# A helical minibinder for a phage cupin

The starting design is an 88-residue minibinder that lays two helices across the strands and adjoining loops of its target, a cupin from an uncultured Caudovirales phage.

Target sequence: MQANPITPAHSFNYGGARVNIYHANKGTGLPSHTHDYDHATFCTAGACIVRTAKVTAMITKDSQPLNLIGKEWHELEALEDGTVFVNIFAEGKY

Starting design: SKYEMAKRELKALINVLGKAIKIAKEAIVEKNPEKKASKRRIAKAALEFVVKQLKMVEENFDLSEKELKKLLKQVKENIEELKELIKN

A model of the two together, with the target as the first chain:
Amino acid sequence: MQANPITPAHSFNYGGARVNIYHANKGTGLPSHTHDYDHATFCTAGACIVRTAKVTAMITKDSQPLNLIGKEWHELEALEDGTVFVNIFAEGKY
Amino acid sequence: SKYEMAKRELKALINVLGKAIKIAKEAIVEKNPEKKASKRRIAKAALEFVVKQLKMVEENFDLSEKELKKLLKQVKENIEELKELIKN
């Protein structure tokens, strides 16, 4: 099941990295996609389900960031309103 | 393979339940009312997700194989544990 798509609430580059910050309501997020590079994903408020071809994990503000491996599909879905999650990847990839 | 996909889905549910159970246990001893409520909401949302996802797994995969039955039993036991933890 794919989440209803959202776009970043904030996007900026810092120190060679691109940072995308998302504010998500329950059931929204990032539908299944792939890319050629890794990115880190972590949650700062609420909770998300992160799905890949190999694993499904729930992340919260207390979770370690996940490395989402390039060339493999992944998706992310917020479990509750007020969820905030962040993607960080190398600048120039977007 | 469908067997490997089913196995992966059941292990994923066990993983989510493990985290949700931990959060629910933390909520029981949490003294700050706002943090307690937040932990309870997260645990409940995770339970809802797992119950819905398990239904989809049962509808879309043949779970009769021995290892898959063991994983399914573990998922169901963990669901009942989580329900009890967030009941009050």
């Amino acid at each position: 099941m794919q989440a209803n798509p959202i776009t970043p609430a904030h996007s900026f580059n810092y120190g060679g990295a691109r940072v995308n910050i998302y504010h998500a309501n329950k059931g929204t997020g990032l539908p299944s996609h792939t890319h050629d590079y890794d990115h880190a994903t972590f949650c700062t408020a609420g909770a998300c389900i992160v799905r890949t071809a190999k694993v499904t994990a729930m992340i919260t503000k207390d979770s370690q960031p996940l490395n989402l491996i390039g060339k493999e599909w992944h998706e992310l879905e917020a479990l509750e309103d007020g969820t905030v999650f962040v993607n960080i990847f190398a600048e120039g990839k977007y | 393979s469908k067997y490997e996909m089913a196995k992966r889905e059941l292990k994923a549910l066990i993983n989510v339940l493990g985290k949700a159970i931990k959060i629910a246990k933390e909520a029981i001893v949490e003294k700050n009312p706002e943090k307690k409520a937040s932990k309870r909401r997260i645990a409940k949302a995770a339970l809802e997700f797992v119950v819905k996802q398990l239904k989809m797994v049962e509808e879309n995969f043949d779970l009769s194989e021995k290892e898959l039955k063991k994983l399914l039993k573990q998922v169901k036991e963990n669901i009942e544990e989580l329900k009890e933890l967030i009941k009050n």

On the binder's first helix, Arg8, Ala12 and Val16 rest against target Lys54, Thr56 and Met58, respectively, while Lys19 meets target Met58 and Ser63. On the second, Ile42, Ala45 and Phe49 cover a largely nonpolar patch that includes target Ala47, Leu79 and Ile49. Beside them, binder Arg41 and Glu48 form salt bridges with target Glu80 and Lys26.

All structures, and all verdicts on whether a mutation strengthens, weakens or maintains binding, are computed rather than measured. Each design is built from and compared with the best so far, called the reference.

## R8S/I23H/A45L

Binder Arg8 lies against target Lys54, Ile23 grazes target Met58 and Thr60, and Ala45 rests on target Leu79. Together the mutations are expected to hurt. No reliable pose emerges, and the loss cannot be assigned to any one of them.

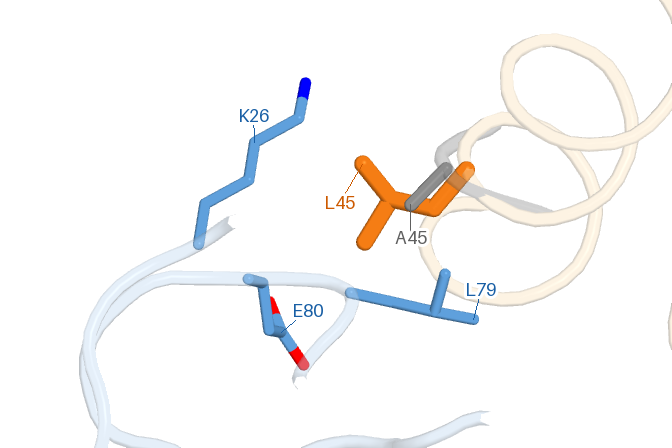
A45L is shown with the old side chain in gray, the new one in orange, and target Lys26, Leu79 and Glu80 in blue. Each close-up shows one of several predicted models, with close polar atoms joined by dashes; the description keeps to bonds found in a majority of the models.

## A46I

Binder Ala46 makes only light contact with target Met58 and Leu79. With isoleucine there, the design scores below the reference. Its placement is uncertain, but the branched side chain may be too bulky for the space.

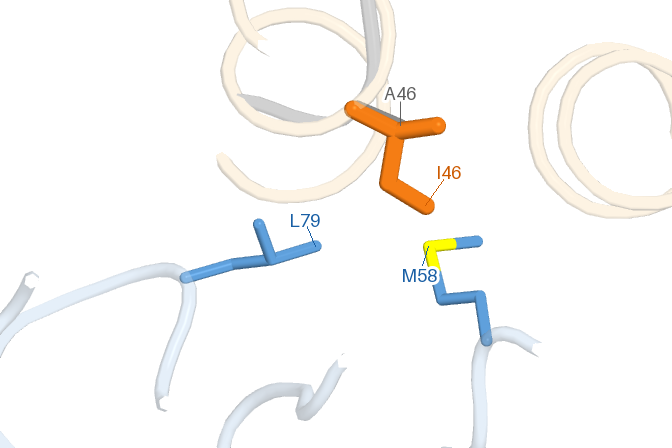
A46I is laid onto the reference pose beside target Met58 and Leu79.

## I42K/Q53Y/M56I

Binder Ile42 covers target Gly46, Ala47 and Glu80, Gln53 brushes target Arg51, and Met56 has no steady partner. The result is a poorer predicted binder with no dependable pose. Partly burying a lysine could be costly, though that mutation is not isolated.

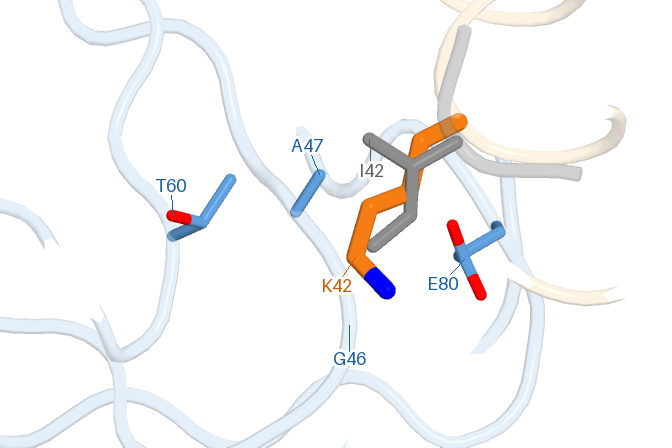
I42K appears with target Gly46, Ala47, Thr60 and Glu80.

## R8F/V16T/I23T

Along the first helix, Arg8 meets target Lys54, Val16 sits on target Met58, and Ile23 skims target Met58 and Thr60. This combination is expected to reduce affinity, and the binder cannot be placed with confidence. Polar threonines may suit the methionine poorly, but any of the mutations could be responsible.

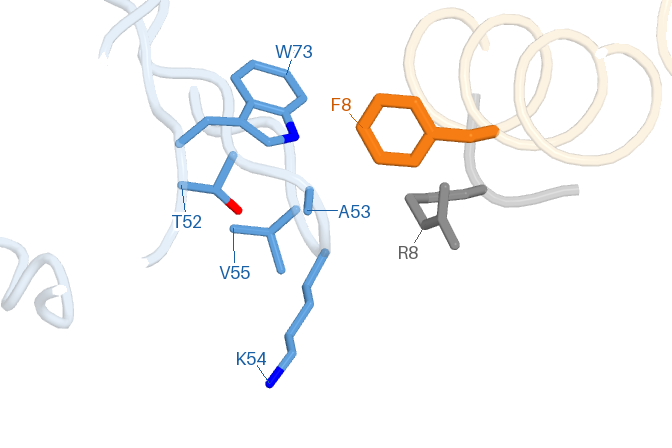
R8F is drawn with target Thr52, Ala53, Lys54, Val55 and Trp73.

## R8Y/N15F/A46E

Binder Arg8 touches target Lys54, Asn15 has no consistent contact, and Ala46 just reaches target Met58 and Leu79. The design falls below the reference and lacks a clear pose. A carboxylate confined beside nonpolar side chains is one plausible cause.

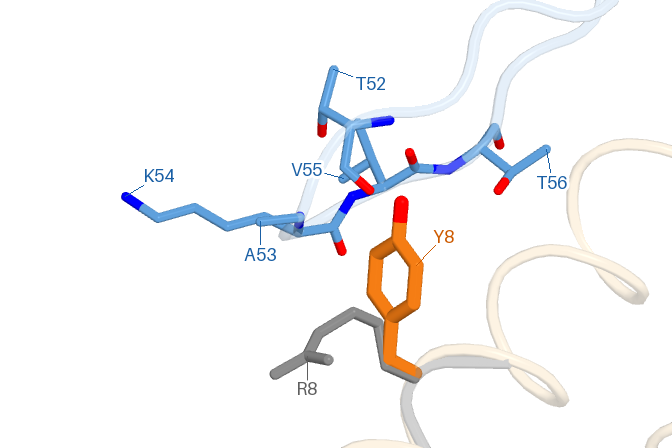
R8Y is overlaid on the reference pose with target Thr52, Ala53, Lys54, Val55 and Thr56.

## A12L/I23V/F49L

Binder Ala12 and Phe49 contact target Thr56 and Ile49, respectively, while Ile23 grazes target Met58 and Thr60. Predicted binding weakens. All three positions stay nonpolar, so shape may be the problem, but there is no trustworthy structure to show where.

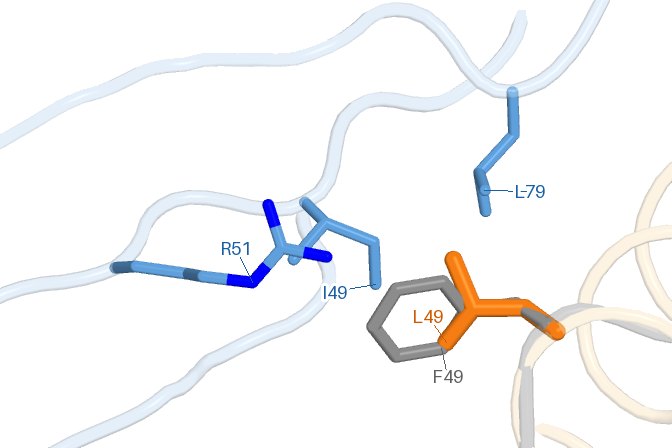
F49L is superimposed on the reference pose near target Ile49, Arg51 and Leu79.

## A45L

Binder Ala45, which rests on target Leu79, now changes alone. The design scores about level with the reference and is not kept. Leu45 leans on target Glu80 instead, binder Glu9 pairs with target Arg51, and binder Ile42 trades target Gly46 for Met58. This tolerance suggests that the earlier loss with R8S/I23H/A45L involves the other mutations.

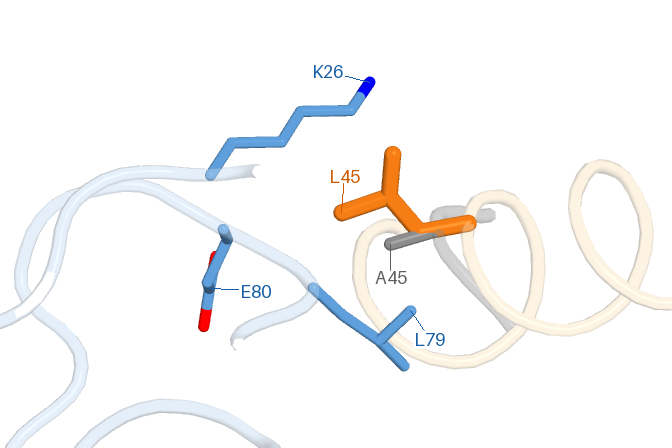
A45L is shown alongside target Lys26, Leu79 and Glu80.

## K52Y

Binder Lys52, on the second helix, has no stable contact with the target. Tyrosine here is expected to hurt. The pose becomes uncertain, and the contacts offer no explanation.

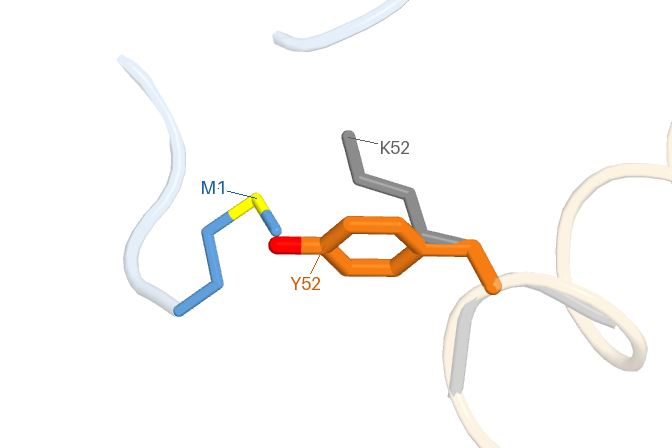
K52Y is laid onto the reference pose with target Met1.

## R8I

Binder Arg8 lies against target Lys54. Replacing it with isoleucine alone gives a poorer predicted binder without a settled pose. A long, polar side chain may suit this target loop better than a short, nonpolar one.

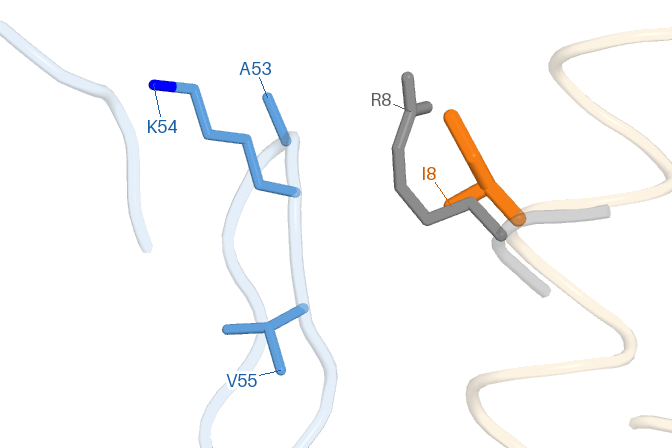
R8I appears beside target Ala53, Lys54 and Val55.

## F49Y

Binder Phe49 presses its ring against target Ile49, and the mutation adds one hydroxyl. The design scores far above the reference and replaces it. Tyr49 covers both Ile49 and Leu79 of the target, binder Glu9 gains a salt bridge with target Arg51, and binder Ile42 leaves target Gly46.

Better seating of the ring is a likely reason, since no hydrogen bond from the hydroxyl to the target is evident. The salt bridge alone probably does not explain the gain, because it also appears with A45L.

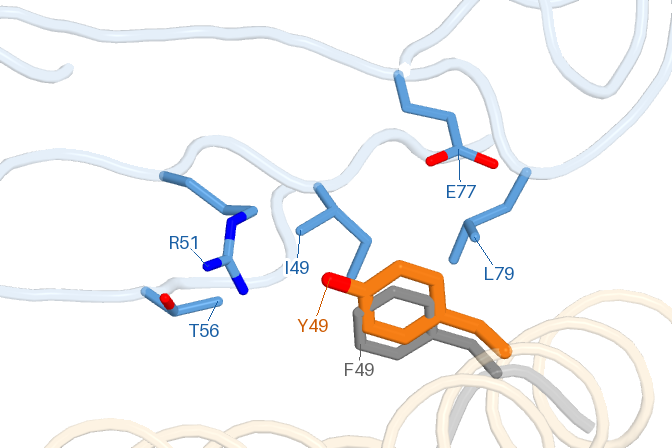
F49Y is drawn among target Ile49, Arg51, Thr56, Glu77 and Leu79.

## R8I/E9Q/E48Q

In the new reference, binder Arg8 hydrogen-bonds to the backbone of target Ala53, while Glu9 and Glu48 pair with target Arg51 and Lys26. The mutations are expected to reduce affinity. Ile8 only brushes target Ala53 and Lys54, Gln9 has no steady partner, and Gln48 makes a hydrogen bond to target Lys26. The lost salt bridges and backbone bond could each contribute.

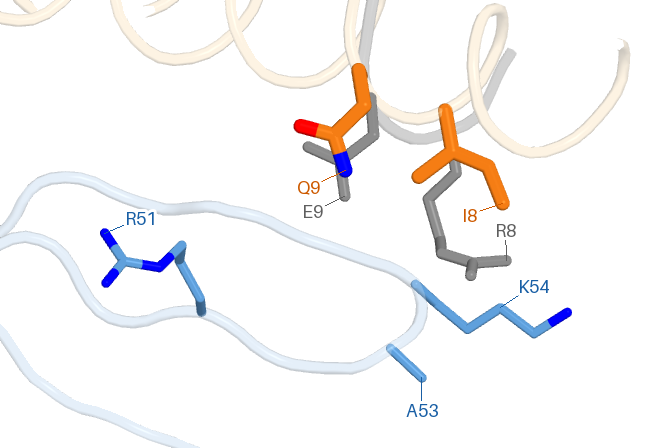
R8I and E9Q are shown with target Arg51, Ala53 and Lys54.

## E9V

Binder Glu9, the partner of target Arg51, changes by itself. The design is a far poorer predicted binder and has no reliable pose. Losing the charge pair is the likely cause, perhaps compounded by valine's weak preference for helices.

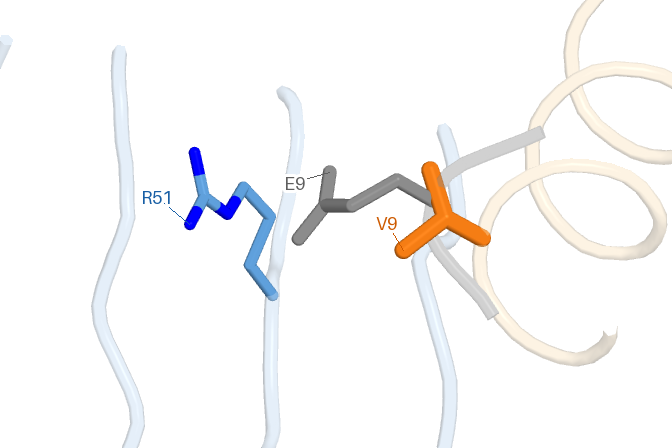
E9V appears with target Arg51.

## K35E

Binder Lys35, early in the second helix, makes no lasting target contact. Reversing its charge is expected to help, and this design becomes the reference. Glu35 forms a salt bridge with target Lys61, plausibly turning a repulsion into an attraction. Binder Arg41 also settles against target Glu80, and binder Met56 against target Met1.

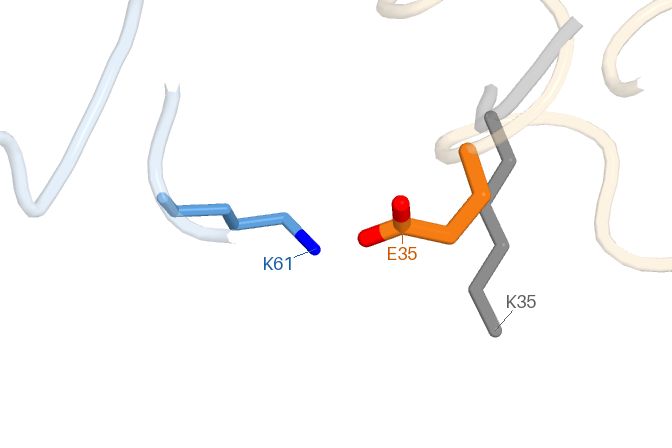
K35E is drawn beside target Lys61.

## A12G/I23V/M56I

Binder Ala12 sits on target Thr56, Ile23 skims target Met58 and Thr60, and Met56 meets target Met1. The combination is expected to enhance affinity, and all three mutations are carried forward.

Gly12 and Val23 only graze target Thr56 and Met58, respectively, while Ile56 stays on target Met1. Binder Val16 gains contact with target Thr56 and Ala57, although binder Glu26 comes near the similarly charged target Asp62. Smaller side chains may let the first helix sit closer, but no single mutation can be credited.

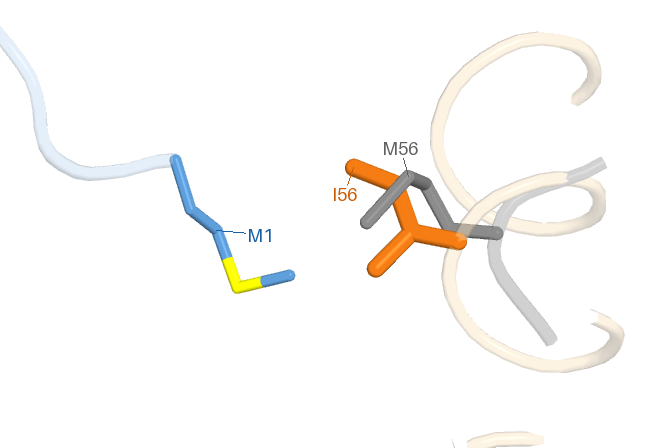
M56I is shown next to target Met1.

## A46V

Binder Ala46 now rests directly on target Met58. With valine, the design scores far below the reference. Val46 keeps that contact, but binder Lys19 comes off target Met58 and binder Ile42 off target Gly46. A new salt bridge from binder Lys52 to target Glu77 does not compensate, nor does separating binder Glu26 from target Asp62. The extra bulk probably shifts the helices on the target.

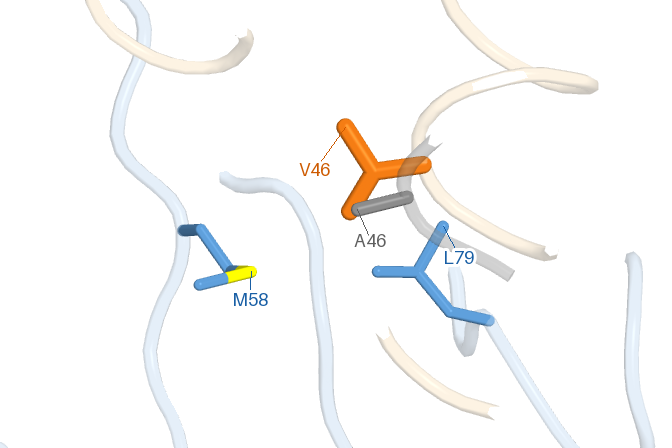
A46V appears with target Met58 and Leu79.

## R8L/E9W/G12H

Binder Arg8 hydrogen-bonds to the backbone of target Thr52 and Ala53, Glu9 pairs with target Arg51, and Gly12 lightly touches target Thr56. Predicted binding drops sharply, and no clear pose remains. Lost polar interactions and crowding at position 12 are both plausible causes.

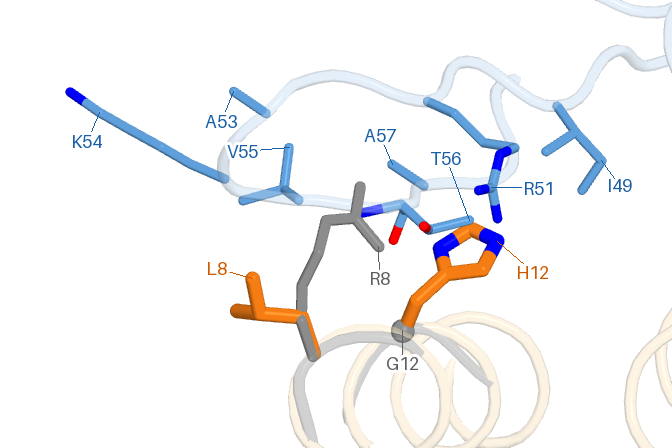
R8L and G12H are overlaid on the reference pose with target Ile49, Arg51 and Ala53 through Ala57.

## V23Y/R41N/A46L

Binder Val23 brushes target Met58, Ala46 rests on it, and Arg41 forms a salt bridge with target Glu80. These mutations are expected to hurt greatly, and the binder's placement is unresolved. Crowding by Leu46 would fit the other results at that position, though the lost bridge or the bulky tyrosine may also matter.

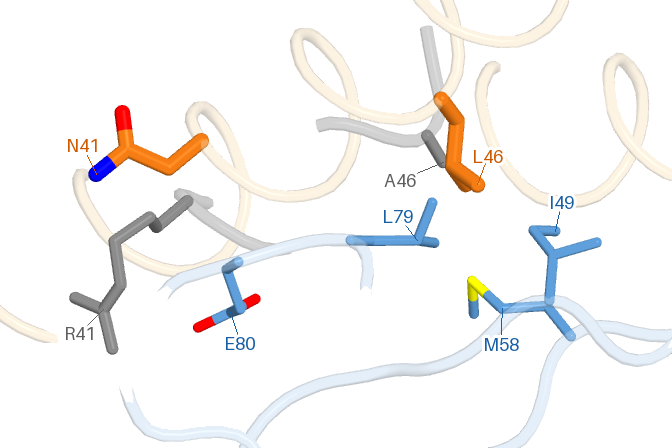
A46L and R41N are drawn with target Ile49, Met58, Leu79 and Glu80.

## R8I/V16M/A45R

Binder Arg8 holds the target backbone at Thr52 and Ala53, Val16 covers target Ile49, Thr56 and Ala57, and Ala45 touches target Leu79. The design is a much poorer predicted binder.

Ile8 lies on target Lys54 without the backbone bonds, while Met16 keeps valine's partners. Arg45 touches target Leu79 but also brings its positive charge against target Lys26, which loses its bridge to binder Glu48. Binder Tyr49 leaves target Leu79 and hydrogen-bonds to target Arg51. Repulsion and lost anchoring probably combine.

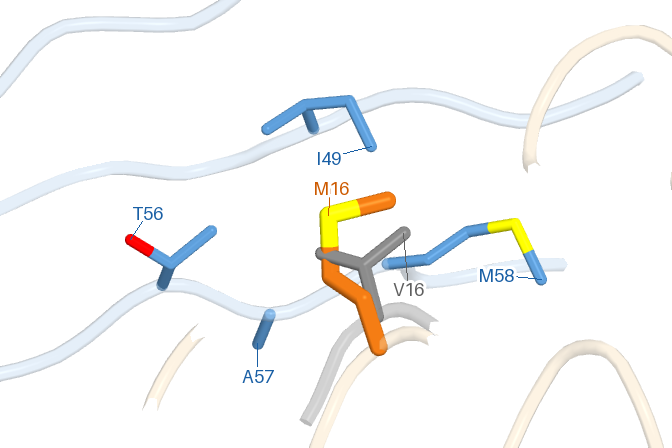
V16M is shown among target Ile49, Thr56, Ala57 and Met58.

## K19H/V23L/I42Q

Binder Lys19 lies on target Met58, Val23 grazes it, and Ile42 covers target Gly46, Ala47 and Met58. Predicted binding is essentially unchanged, so the reference stays.

His19 keeps the contact with target Met58 and hydrogen-bonds to its backbone, while Leu23 skims target Met58 and Thr60. Gln42 rests on target Ala47 and hydrogen-bonds to target Glu80 and the Gly46 backbone. These polar contacts may offset the reduced nonpolar packing.

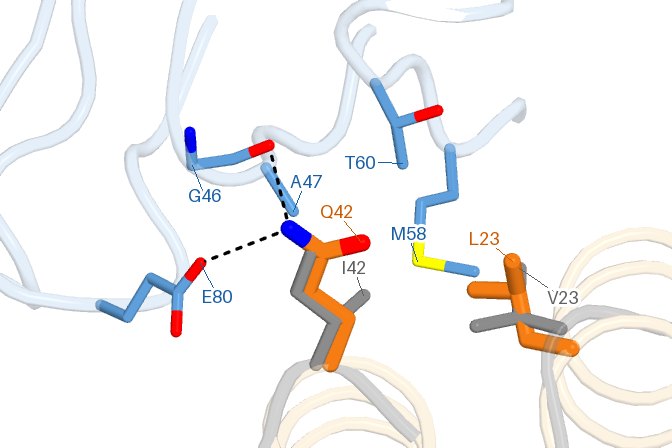
I42Q and V23L appear with target Gly46, Ala47, Met58, Thr60 and Glu80.

## A12G/I23V/K35E/F49Y/M56I

The best design overall carries these five mutations. It scores far above the start, and its interface is predicted with confidence.

Final design: SKYEMAKRELKGLINVLGKAIKVAKEAIVEKNPEEKASKRRIAKAALEYVVKQLKIVEENFDLSEKELKKLLKQVKENIEELKELIKN

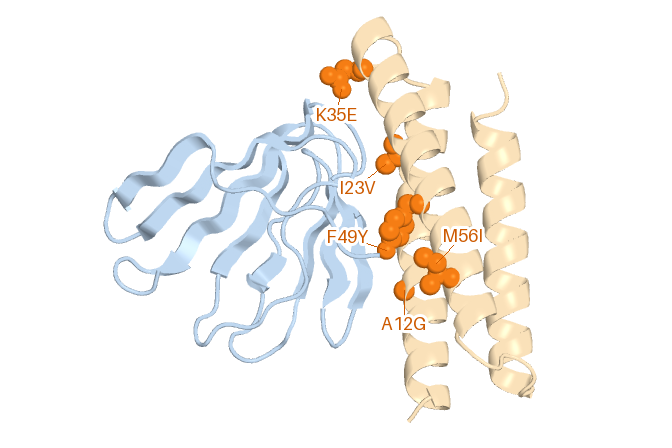
The whole final complex is shown with the target in pale blue, the binder in pale orange and the side chains that differ from the start as orange spheres.

## What this target wants from a binder

The predictions favor close packing over target Ile49, Met58 and Leu79. Tyrosine at binder position 49 gives the largest predicted gain, and Val16, Ile42 and Ala46 fill out this core. Position 46 should stay small, since every larger residue tried there, alone or in combination, comes with weaker predicted binding. Position 45 accepts leucine, and glutamine at 42 is tolerated alongside K19H/V23L. Binder Gly12, Val23 and Ile56 are favored as a set, with their separate contributions unknown.

Around the core, the predictions favor complementary charges: binder Glu9 facing target Arg51, and binder Glu35 facing target Lys61, each supported by a single mutation. The bridges from binder Arg41 and Glu48 to target Glu80 and Lys26 also look worth keeping, though that evidence comes only from combined mutations. Binder Arg8 is favored, probably for its hydrogen bonds to the target backbone.

The predictions argue against bulk at binder position 46, nonpolar replacements at 8 or 9, tyrosine at 52 and, less certainly, positive charge at 42 or 45.